# An antibody Fv against the sulfur carrier protein ThiS

The antibody studied here covers a surface of Bacteroidales ThiS made up of hydrophobic strand residues, a loop leading into a helix, and the C-terminal tail. All structures and binding outcomes are computed predictions, with no measurements behind them.

Target: MNITINDVPLTLPSGSMLSDALAAKEIKLSGIATALNGTVIPAGRRQSTPLSEGDKIVIIKAFYGG

Starting design: VH: QVQLQESGPGLVKPSETLSLTCTVSGGSVSDGWYEWGWIRQPPGKGLEWIGSIEYSGSTYYNPSLKSRVTISVDTSKNQFSLKMNSMTAADTAVYYCARGRTVLVEGPSPSVGLYWSYWGQGTLVTVSS VL: QSALTQPPSVSGAPGQRVAISCTGSSAFDPDEFVVHWYQQLPRTAPKLLIYGNSKRPSGVPDRFSGSQSGTSASLVITGLQPEDEADYFCQSFDSSLDALVFGTGTKVTVL

Structure prediction before any mutation:
């Protein structure tokens, strides 16, 4: 399936989770927030949030100094 | 429907430690969607954020209070708690617990914000001899 | 010096429109300014009215609306009703303080 991270295309196996997309791009997880199709997905839900064809992931600086 | 209820003493002597507990029902303190926070309001005055705890156990504190505040979670009781050391008369306030969530604001420079969707009823804490 | 400044009070007759400003200090970045609004009825806990500048949670009437421009935000109440007499607080994150901050508060009086 084909998705985007910050408008950059990424192809992942069917059944991949949000955490798999972050791992595939070797994204540093500290100090970030992630949104899927306009909804912020907290870090505690990344491994249980399935991806679908055409999904849009946005990575944003977290607001806390972390 | 999630509900939050503060519990603890209503009267604290100067220099002593405040301990408050927030009991969550209709939801879970370990739910990864949410953060849990403490906010206070001196009588007749505005709101002050004390601190927050997220699913990972990470805590964030108002820098003005950080040296004397500890927030913790007890998942077995579905509770989170506030300890505040060295209480003074200036700490007299209604203390609220609240459940928070993060929203995306889209645009050319996307940004996020944390907001408090559900609040407890509040508990008055008076610091007096 | 408050990070988020609101007028101390505004008033209107039933059915009128009132607006409440929330102005961030120079510490706020206009490209990352996200504001939430809370209503506090007398002797009650705050209640979320608006989040993410303009979003309304379920159960909040559409006569409450929010907007943001630069480091300013506005809450507008149309069709003002007697039960809208309350204190209203904006809230944001001040990155210079690394802290969530609430505005100074506005009392709305219904005449």
């Amino acid at each position: 399936m084909n998705i985007t991270i910050n408008d950059v295309p990424l192809t992942l196996p069917s059944g991949s989770m949000l955490s798999d997309a972050l791992a595939a791009k070797e994204i540093k997880l500290s100090g970030i927030a992630t949104a899927l199709n306009g909804t912020v997905i907290p870090a505690g839900r990344r491994q249980s949030t399935p991806l679908s064809e055409g999904d849009k992931i946005v990575i944003i600086k977290a607001f806390y100094g972390g | 429907q999630v509900q939050l209820q503060e519990s603890g003493p209503g009267l604290v002597k100067p220099s002593e430690t405040l301990s408050l507990t927030c009991t969550v029902s209709g939801g879970s303190v370990s739910d990864g969607w949410y953060e849990w926070g403490w906010i206070r309001q001196p009588p007749g005055k505005g709101l002050e954020w004390i601190g927050s705890i997220e699913y990972s156990g990470s805590t964030y504190y108002n820098p003005s209070l950080k040296s004397r505040v500890t927030i913790s979670v007890d998942t077995s009781k579905n509770q989170f708690s506030l300890k505040m050391n060295s209480m003074t008369a200036a700490d007299t306030a209604v203390y609220y617990c609240a459940r928070g969530r993060t929203v995306l604001v889209e645009g050319p420079s996307p940004s996020v914000g944390l907001y408090w969707s559900y609040w407890g009823q509040g508990t008055l804490v008076t610091v007096s001899s | 010096q408050s990070a988020l400044t609101q007028p101390p009070s505004v008033s209107g007759a039933p059915g009128q429109r009132v607006a409440i400003s929330c102005t961030g200090s120079s510490a706020f970045d206009p490209d990352e300014f996200v504001v939430h609004w809370y209503q506090q009825l007398p002797r009650t806990a705050p209640k979320l009215l608006i989040y993410g500048n303009s979003k309304r949670p379920s159960g909040v009437p559409d006569r409450f609306s929010g907007s943001q421009s630069g480091t300013s935000a506005s809450l507008v109440i149309t069709g003002l009703q007697p039960e809208d007499e309350a204190d209203y607080f904006c809230q944001s994150f001040d990155s210079s303080l690394d802290a969530l901050v609430f505005g100074t508060g506005t009392k709305v009086t219904v005449l």

Numbering is sequential along each chain. Antibody residues are labelled heavy or light; all others belong to the target. Each variant is compared with its parent, the best design so far.

## Heavy E35K

Heavy E35, in CDR-H1, hydrogen-bonds to target Y64. Judged against the parent, lysine confers improved predicted binding, and the mutation is kept.

The lysine bonds to the Y64 backbone, as does the backbone of heavy V112, while heavy W49 and heavy S52 release Y64. An amine can donate a hydrogen bond to a backbone carbonyl, which may seat the tail better.

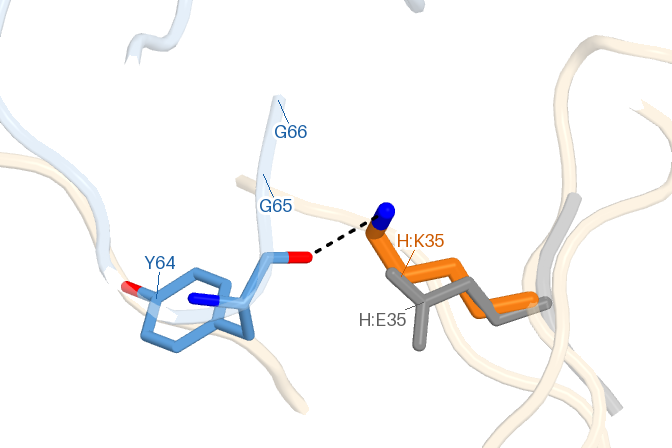
Heavy E35K beside target Y64, G65 and G66, with the old side chain gray, the new one orange and target residues blue. Dashes in these pictures mark polar contacts in a single prediction; the text goes by what most predictions agree on, which may be fewer bonds.

## Heavy G32S and light F93V

Heavy G32 grazes target P42 and R45, while light F93 lies against F63 and Y64. What the pair does to predicted binding is strengthen it, and both mutations are retained.

The serine rests on P42 and hydrogen-bonds to R45; the valine keeps only F63. The added bond is a plausible cause, although neither mutation is tested alone.

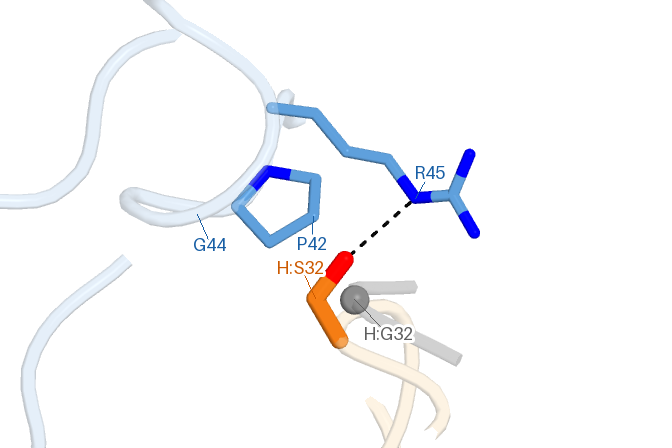
Heavy G32S with target P42, G44 and R45.

## Heavy K35N, heavy E54V and light A99N

Heavy K35 holds the backbone of target Y64, heavy E54 brushes that residue, and light A99 brushes F63. With these mutations present, the antibody's hold is expected to loosen greatly, so the parent stays.

The antibody adopts a different pose, with both new heavy residues meeting I60 and light N99 still skimming F63. Losing the lysine's bond may help unseat the tail.

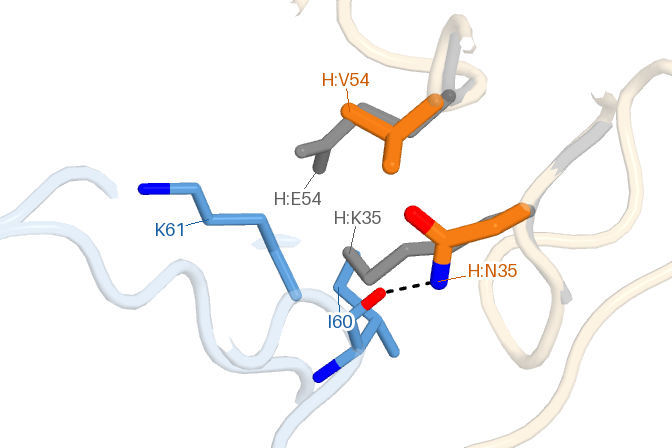
Heavy K35N and heavy E54V near target I60 and K61, with the parent laid onto the new pose.

## Heavy Y60S, T102R and L114D

All three parent residues contact target Y64, and heavy Y60 also meets F63. Against the parent, this variant shows sharply diminished predicted binding and is discarded.

The serine retains Y64, and the arginine reaches V40 and bonds to the tail backbone. The aspartate, however, scarcely reaches F63, heavy V112 loses its hydrogen bond, and light L100 leaves both rings. New charges beside an aromatic surface probably cost more than the added bonds repay.

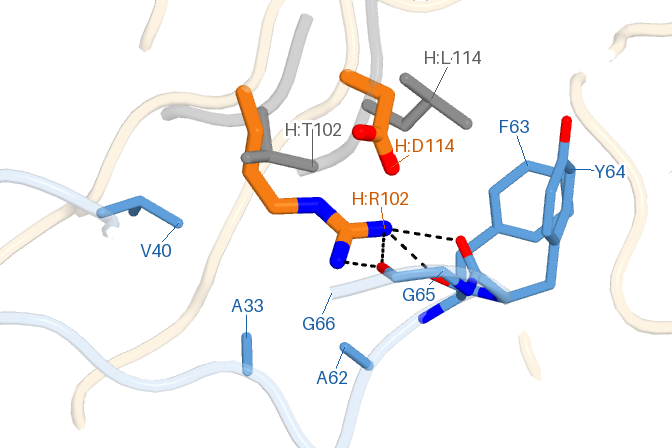
Heavy T102R and heavy L114D with target A33, V40 and A62 through G66.

## Heavy T102S, heavy P110A and light L100R

Heavy T102 touches target Y64, heavy P110 touches V58, and light L100 lies against F63 and Y64. The modelled effect is to weaken binding greatly, and the parent stands.

The serine and arginine bond to the backbones of G66 and G65, respectively, and the alanine meets I60. Meanwhile heavy K35 loses its bond to Y64 and heavy L114 its packing there. Contacts with the terminal glycines appear to be poor substitutes for enclosing the aromatic pair.

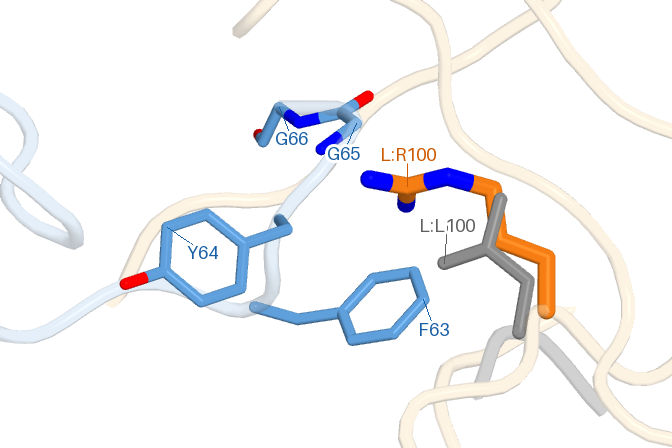
Light L100R beside target F63 through G66.

## Heavy L114F

Heavy L114, in CDR-H3, rests against target Y64. With phenylalanine present, the antibody's grip is predicted to stay about the same, and the mutation is not adopted.

The ring also contacts Y64. Nearby gains and losses may cancel: light V93 picks up Y64, for example, as light L100 lets go.

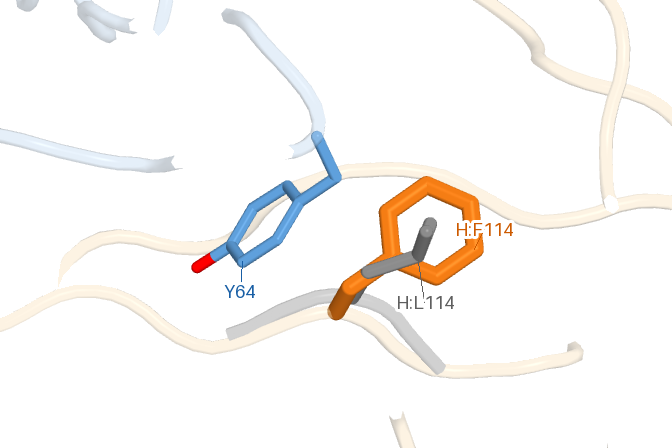
Heavy L114F beside target Y64.

## Heavy L104K, light D98N and light L100F

Heavy L104 covers target A35 and G38; both light residues touch F63, and light L100 also touches Y64. Relative to the parent, the combination confers much poorer predicted binding and is dropped.

The light positions keep their partners, and the lysine extends to V58 and I60. Contact lost at the mutated sites therefore cannot explain the result, but burying a charge on this hydrophobic patch might.

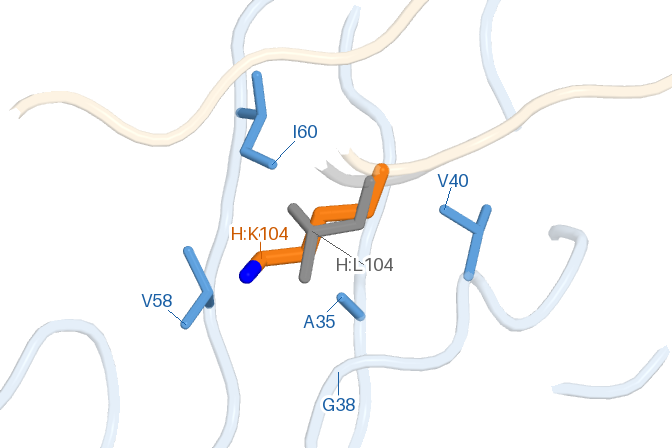
Heavy L104K with target A35, G38, V40, V58 and I60.

## Heavy Y60D, T102M and L114F

In the parent, these three residues flank target Y64, with heavy Y60 also against F63. Together the mutations strengthen computed binding, giving a new parent.

The methionine spans V40, Y64 and G65, the aspartate keeps F63, and the phenylalanine keeps Y64. A flexible nonpolar side chain plausibly suits the space between loop and tail. Heavy L114F made little difference alone, which points to the other mutations or to their combination with it.

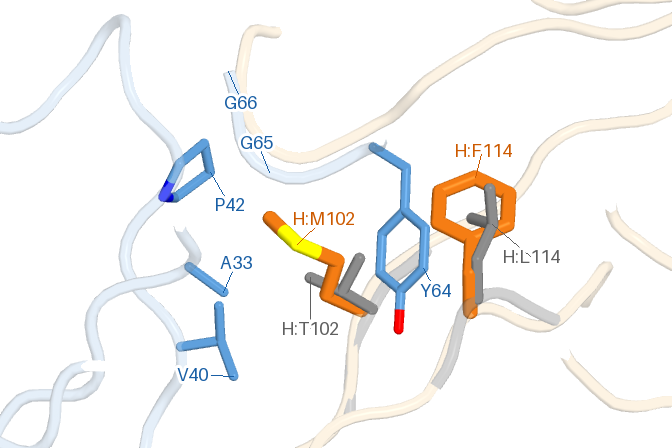
Heavy T102M and heavy L114F with target A33, V40, P42 and Y64 through G66.

## Heavy V112I

Heavy V112 nestles among target A33, I60 and Y64, and its backbone bonds to Y64. Provided isoleucine is present, the predicted hold loosens, so valine remains.

The contacts are unchanged and offer no explanation. The site may simply be too snug for another carbon.

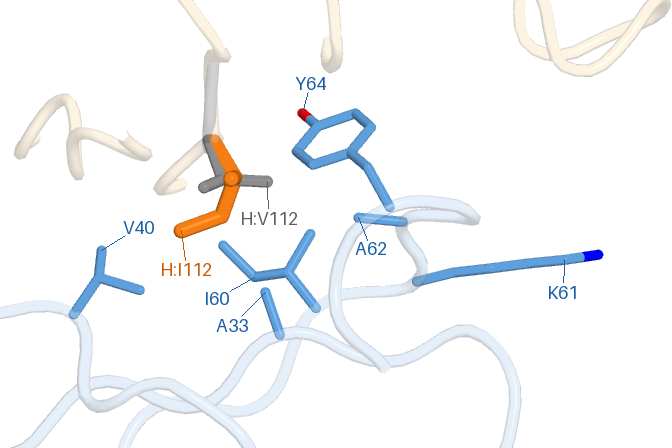
Heavy V112I among target A33, V40, I60, K61, A62 and Y64.

## Heavy E54D, Y55Q and L104Y

Heavy E54 has no lasting target contact, heavy Y55 grazes G44, and heavy L104 covers A35 and G38. Judged against the parent, the set confers improved predicted binding and is carried forward.

The tyrosine keeps A35 and G38 and adds V58 and I60, while heavy M102 gains P42. The two CDR-H2 residues make only glancing contact. The likeliest contributor is thus the tyrosine, which covers the same patch as the earlier lysine without its charge.

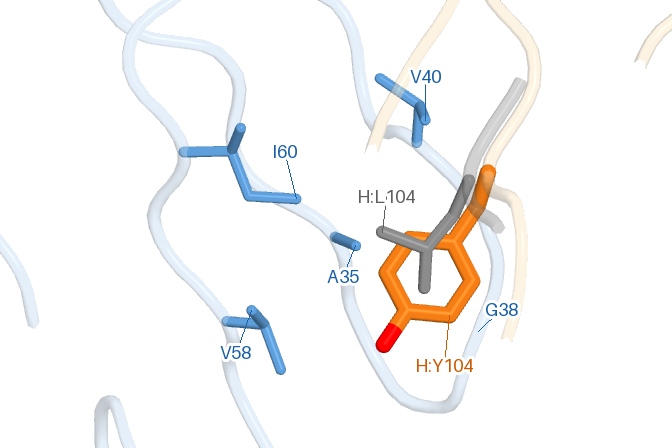
Heavy L104Y with target A35, G38, V40, V58 and I60.

## Heavy D60F, V112H and G113I

Heavy D60 touches target F63, heavy V112 sits among A33, I60 and Y64, and heavy G113 skims Y64. What these mutations do to predicted binding is weaken it severely, and none is kept.

No reliable pose emerges, so the new contacts are unknown. All three residues grow, making crowding around the tail a possible cause.

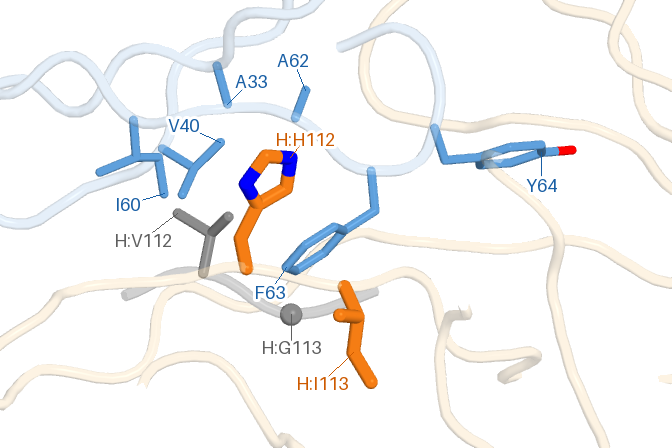
Heavy V112H and heavy G113I with target A33, V40, I60 and A62 through Y64.

## Heavy S32R and Y104T

Heavy S32 bonds to target R45, and heavy Y104 covers A35, G38, V58 and I60. With both replaced, the hold is expected to slacken greatly, and the parent is retained.

The modelled placement is too uncertain to interpret. On chemical grounds, arginine could repel R45, and threonine may be too short to span the patch.

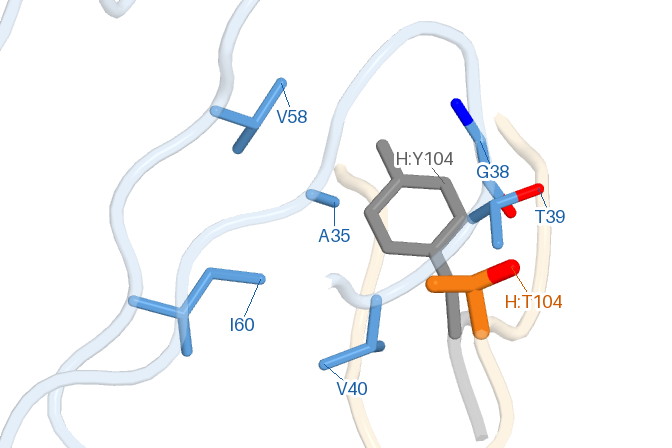
Heavy Y104T, laid onto the parent's pose, with target A35, G38, T39, V40, V58 and I60.

## Heavy W33S and Y104L

Heavy W33 lies across target T39, I41, P42 and R45, while heavy Y104 covers the strand patch. Compared with the parent, this pair confers greatly diminished predicted binding and is set aside.

The serine only brushes P42 and R45, the leucine gives up V58 and I60, and heavy M102 loses P42. Since earlier parents carried this leucine, removing the broad tryptophan ring probably accounts for much of the decline.

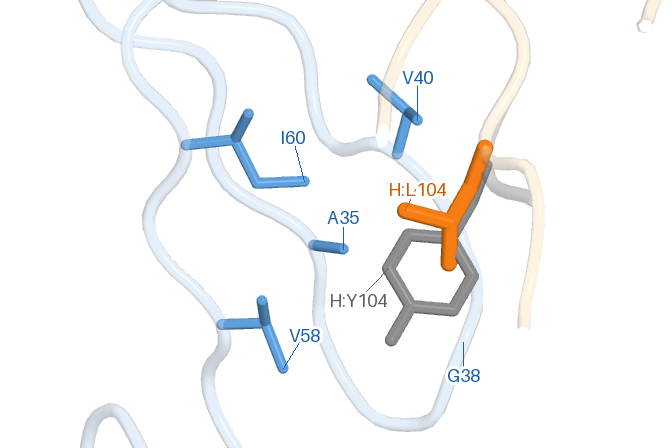
Heavy Y104L with target A35, G38, V40, V58 and I60.

## Heavy W33I and Y104Q

The same two rings are replaced, one lying on target T39, I41, P42 and R45, the other on the strand patch. The computed effect is to weaken binding greatly, leaving the parent in place.

The complex cannot be modelled with confidence. Isoleucine presumably lacks the breadth of tryptophan, and glutamine may be too polar for the patch.

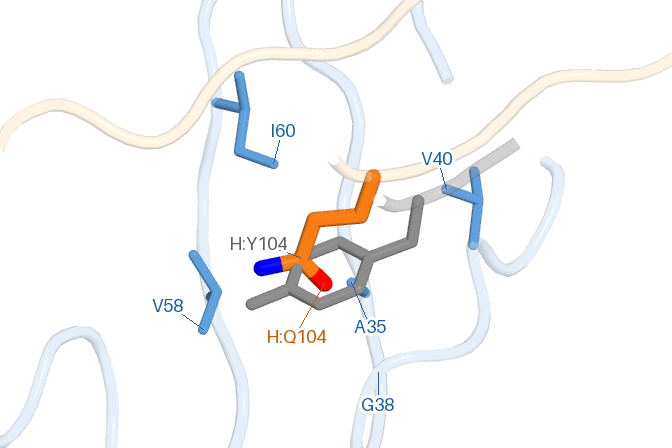
Heavy Y104Q with target A35, G38, V40, V58 and I60.

## Heavy S32G, heavy K35H and light D98W

Heavy S32 bonds to target R45, heavy K35 bonds to the Y64 backbone, and light D98 touches F63. Once these mutations are present, the predicted hold loosens markedly, and the variant is rejected.

Both hydrogen bonds disappear. The tryptophan meets Y64, but heavy M102 loses that residue, and heavy W49 and heavy D60 lose F63. The new ring apparently cannot offset these losses and may itself displace the tail.

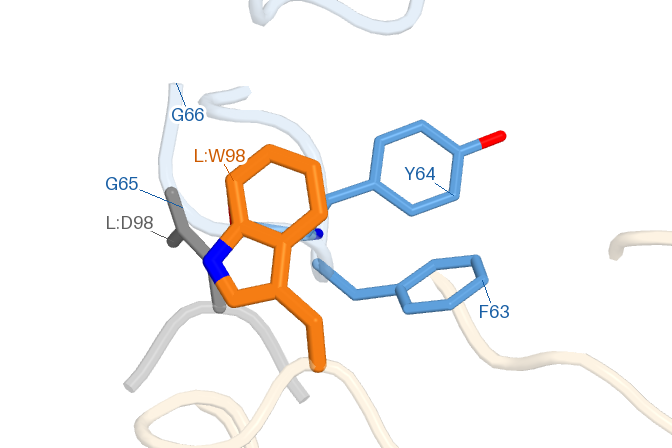
Light D98W beside target F63 through G66.

## The resulting design

The best design carries heavy G32S, E35K, E54D, Y55Q, Y60D, T102M, L104Y and L114F, together with light F93V. It is predicted to bind far better than the starting design, through a confidently modelled interface.

Final design: VH: QVQLQESGPGLVKPSETLSLTCTVSGGSVSDSWYKWGWIRQPPGKGLEWIGSIDQSGSTDYNPSLKSRVTISVDTSKNQFSLKMNSMTAADTAVYYCARGRMVYVEGPSPSVGFYWSYWGQGTLVTVSS VL: QSALTQPPSVSGAPGQRVAISCTGSSAFDPDEFVVHWYQQLPRTAPKLLIYGNSKRPSGVPDRFSGSQSGTSASLVITGLQPEDEADYFCQSVDSSLDALVFGTGTKVTVL

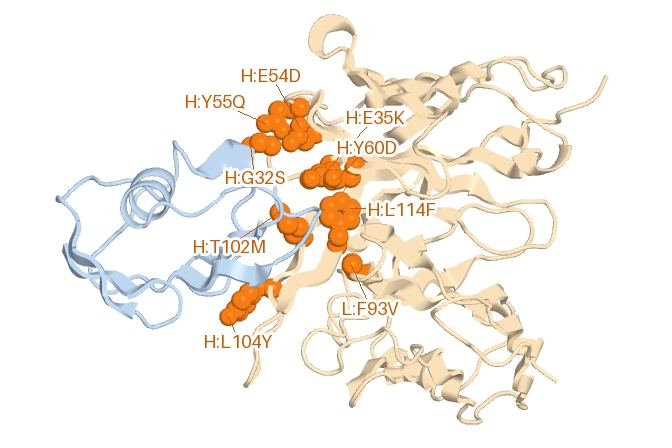
The final complex, with the target pale blue, the antibody pale orange and the mutated side chains as orange spheres.

## What ThiS wants from a binder

At the target's tail, the predictions favor hydrogen bonds to Y64 from heavy K35 and the heavy V112 backbone, with largely nonpolar packing around F63 and Y64. Methionine suits heavy 102, valine is preferred to isoleucine at heavy 112, and either leucine or phenylalanine serves at heavy 114.

On the loop and helix, they favor the broad ring of heavy W33, with heavy D31 forming a salt bridge and heavy S32 a hydrogen bond to R45. Over A35, G38, V58 and I60, they favor a large, uncharged side chain such as heavy Y104.

Most mutations are tested in groups, so individual preferences remain inferences. With that caution, the predictions argue against charge at heavy 102, 104 and 114 or light 100, extra bulk at heavy 112 and 113, smaller side chains at heavy 33 and 104, and giving up the hydrogen bonds of heavy S32 and heavy K35.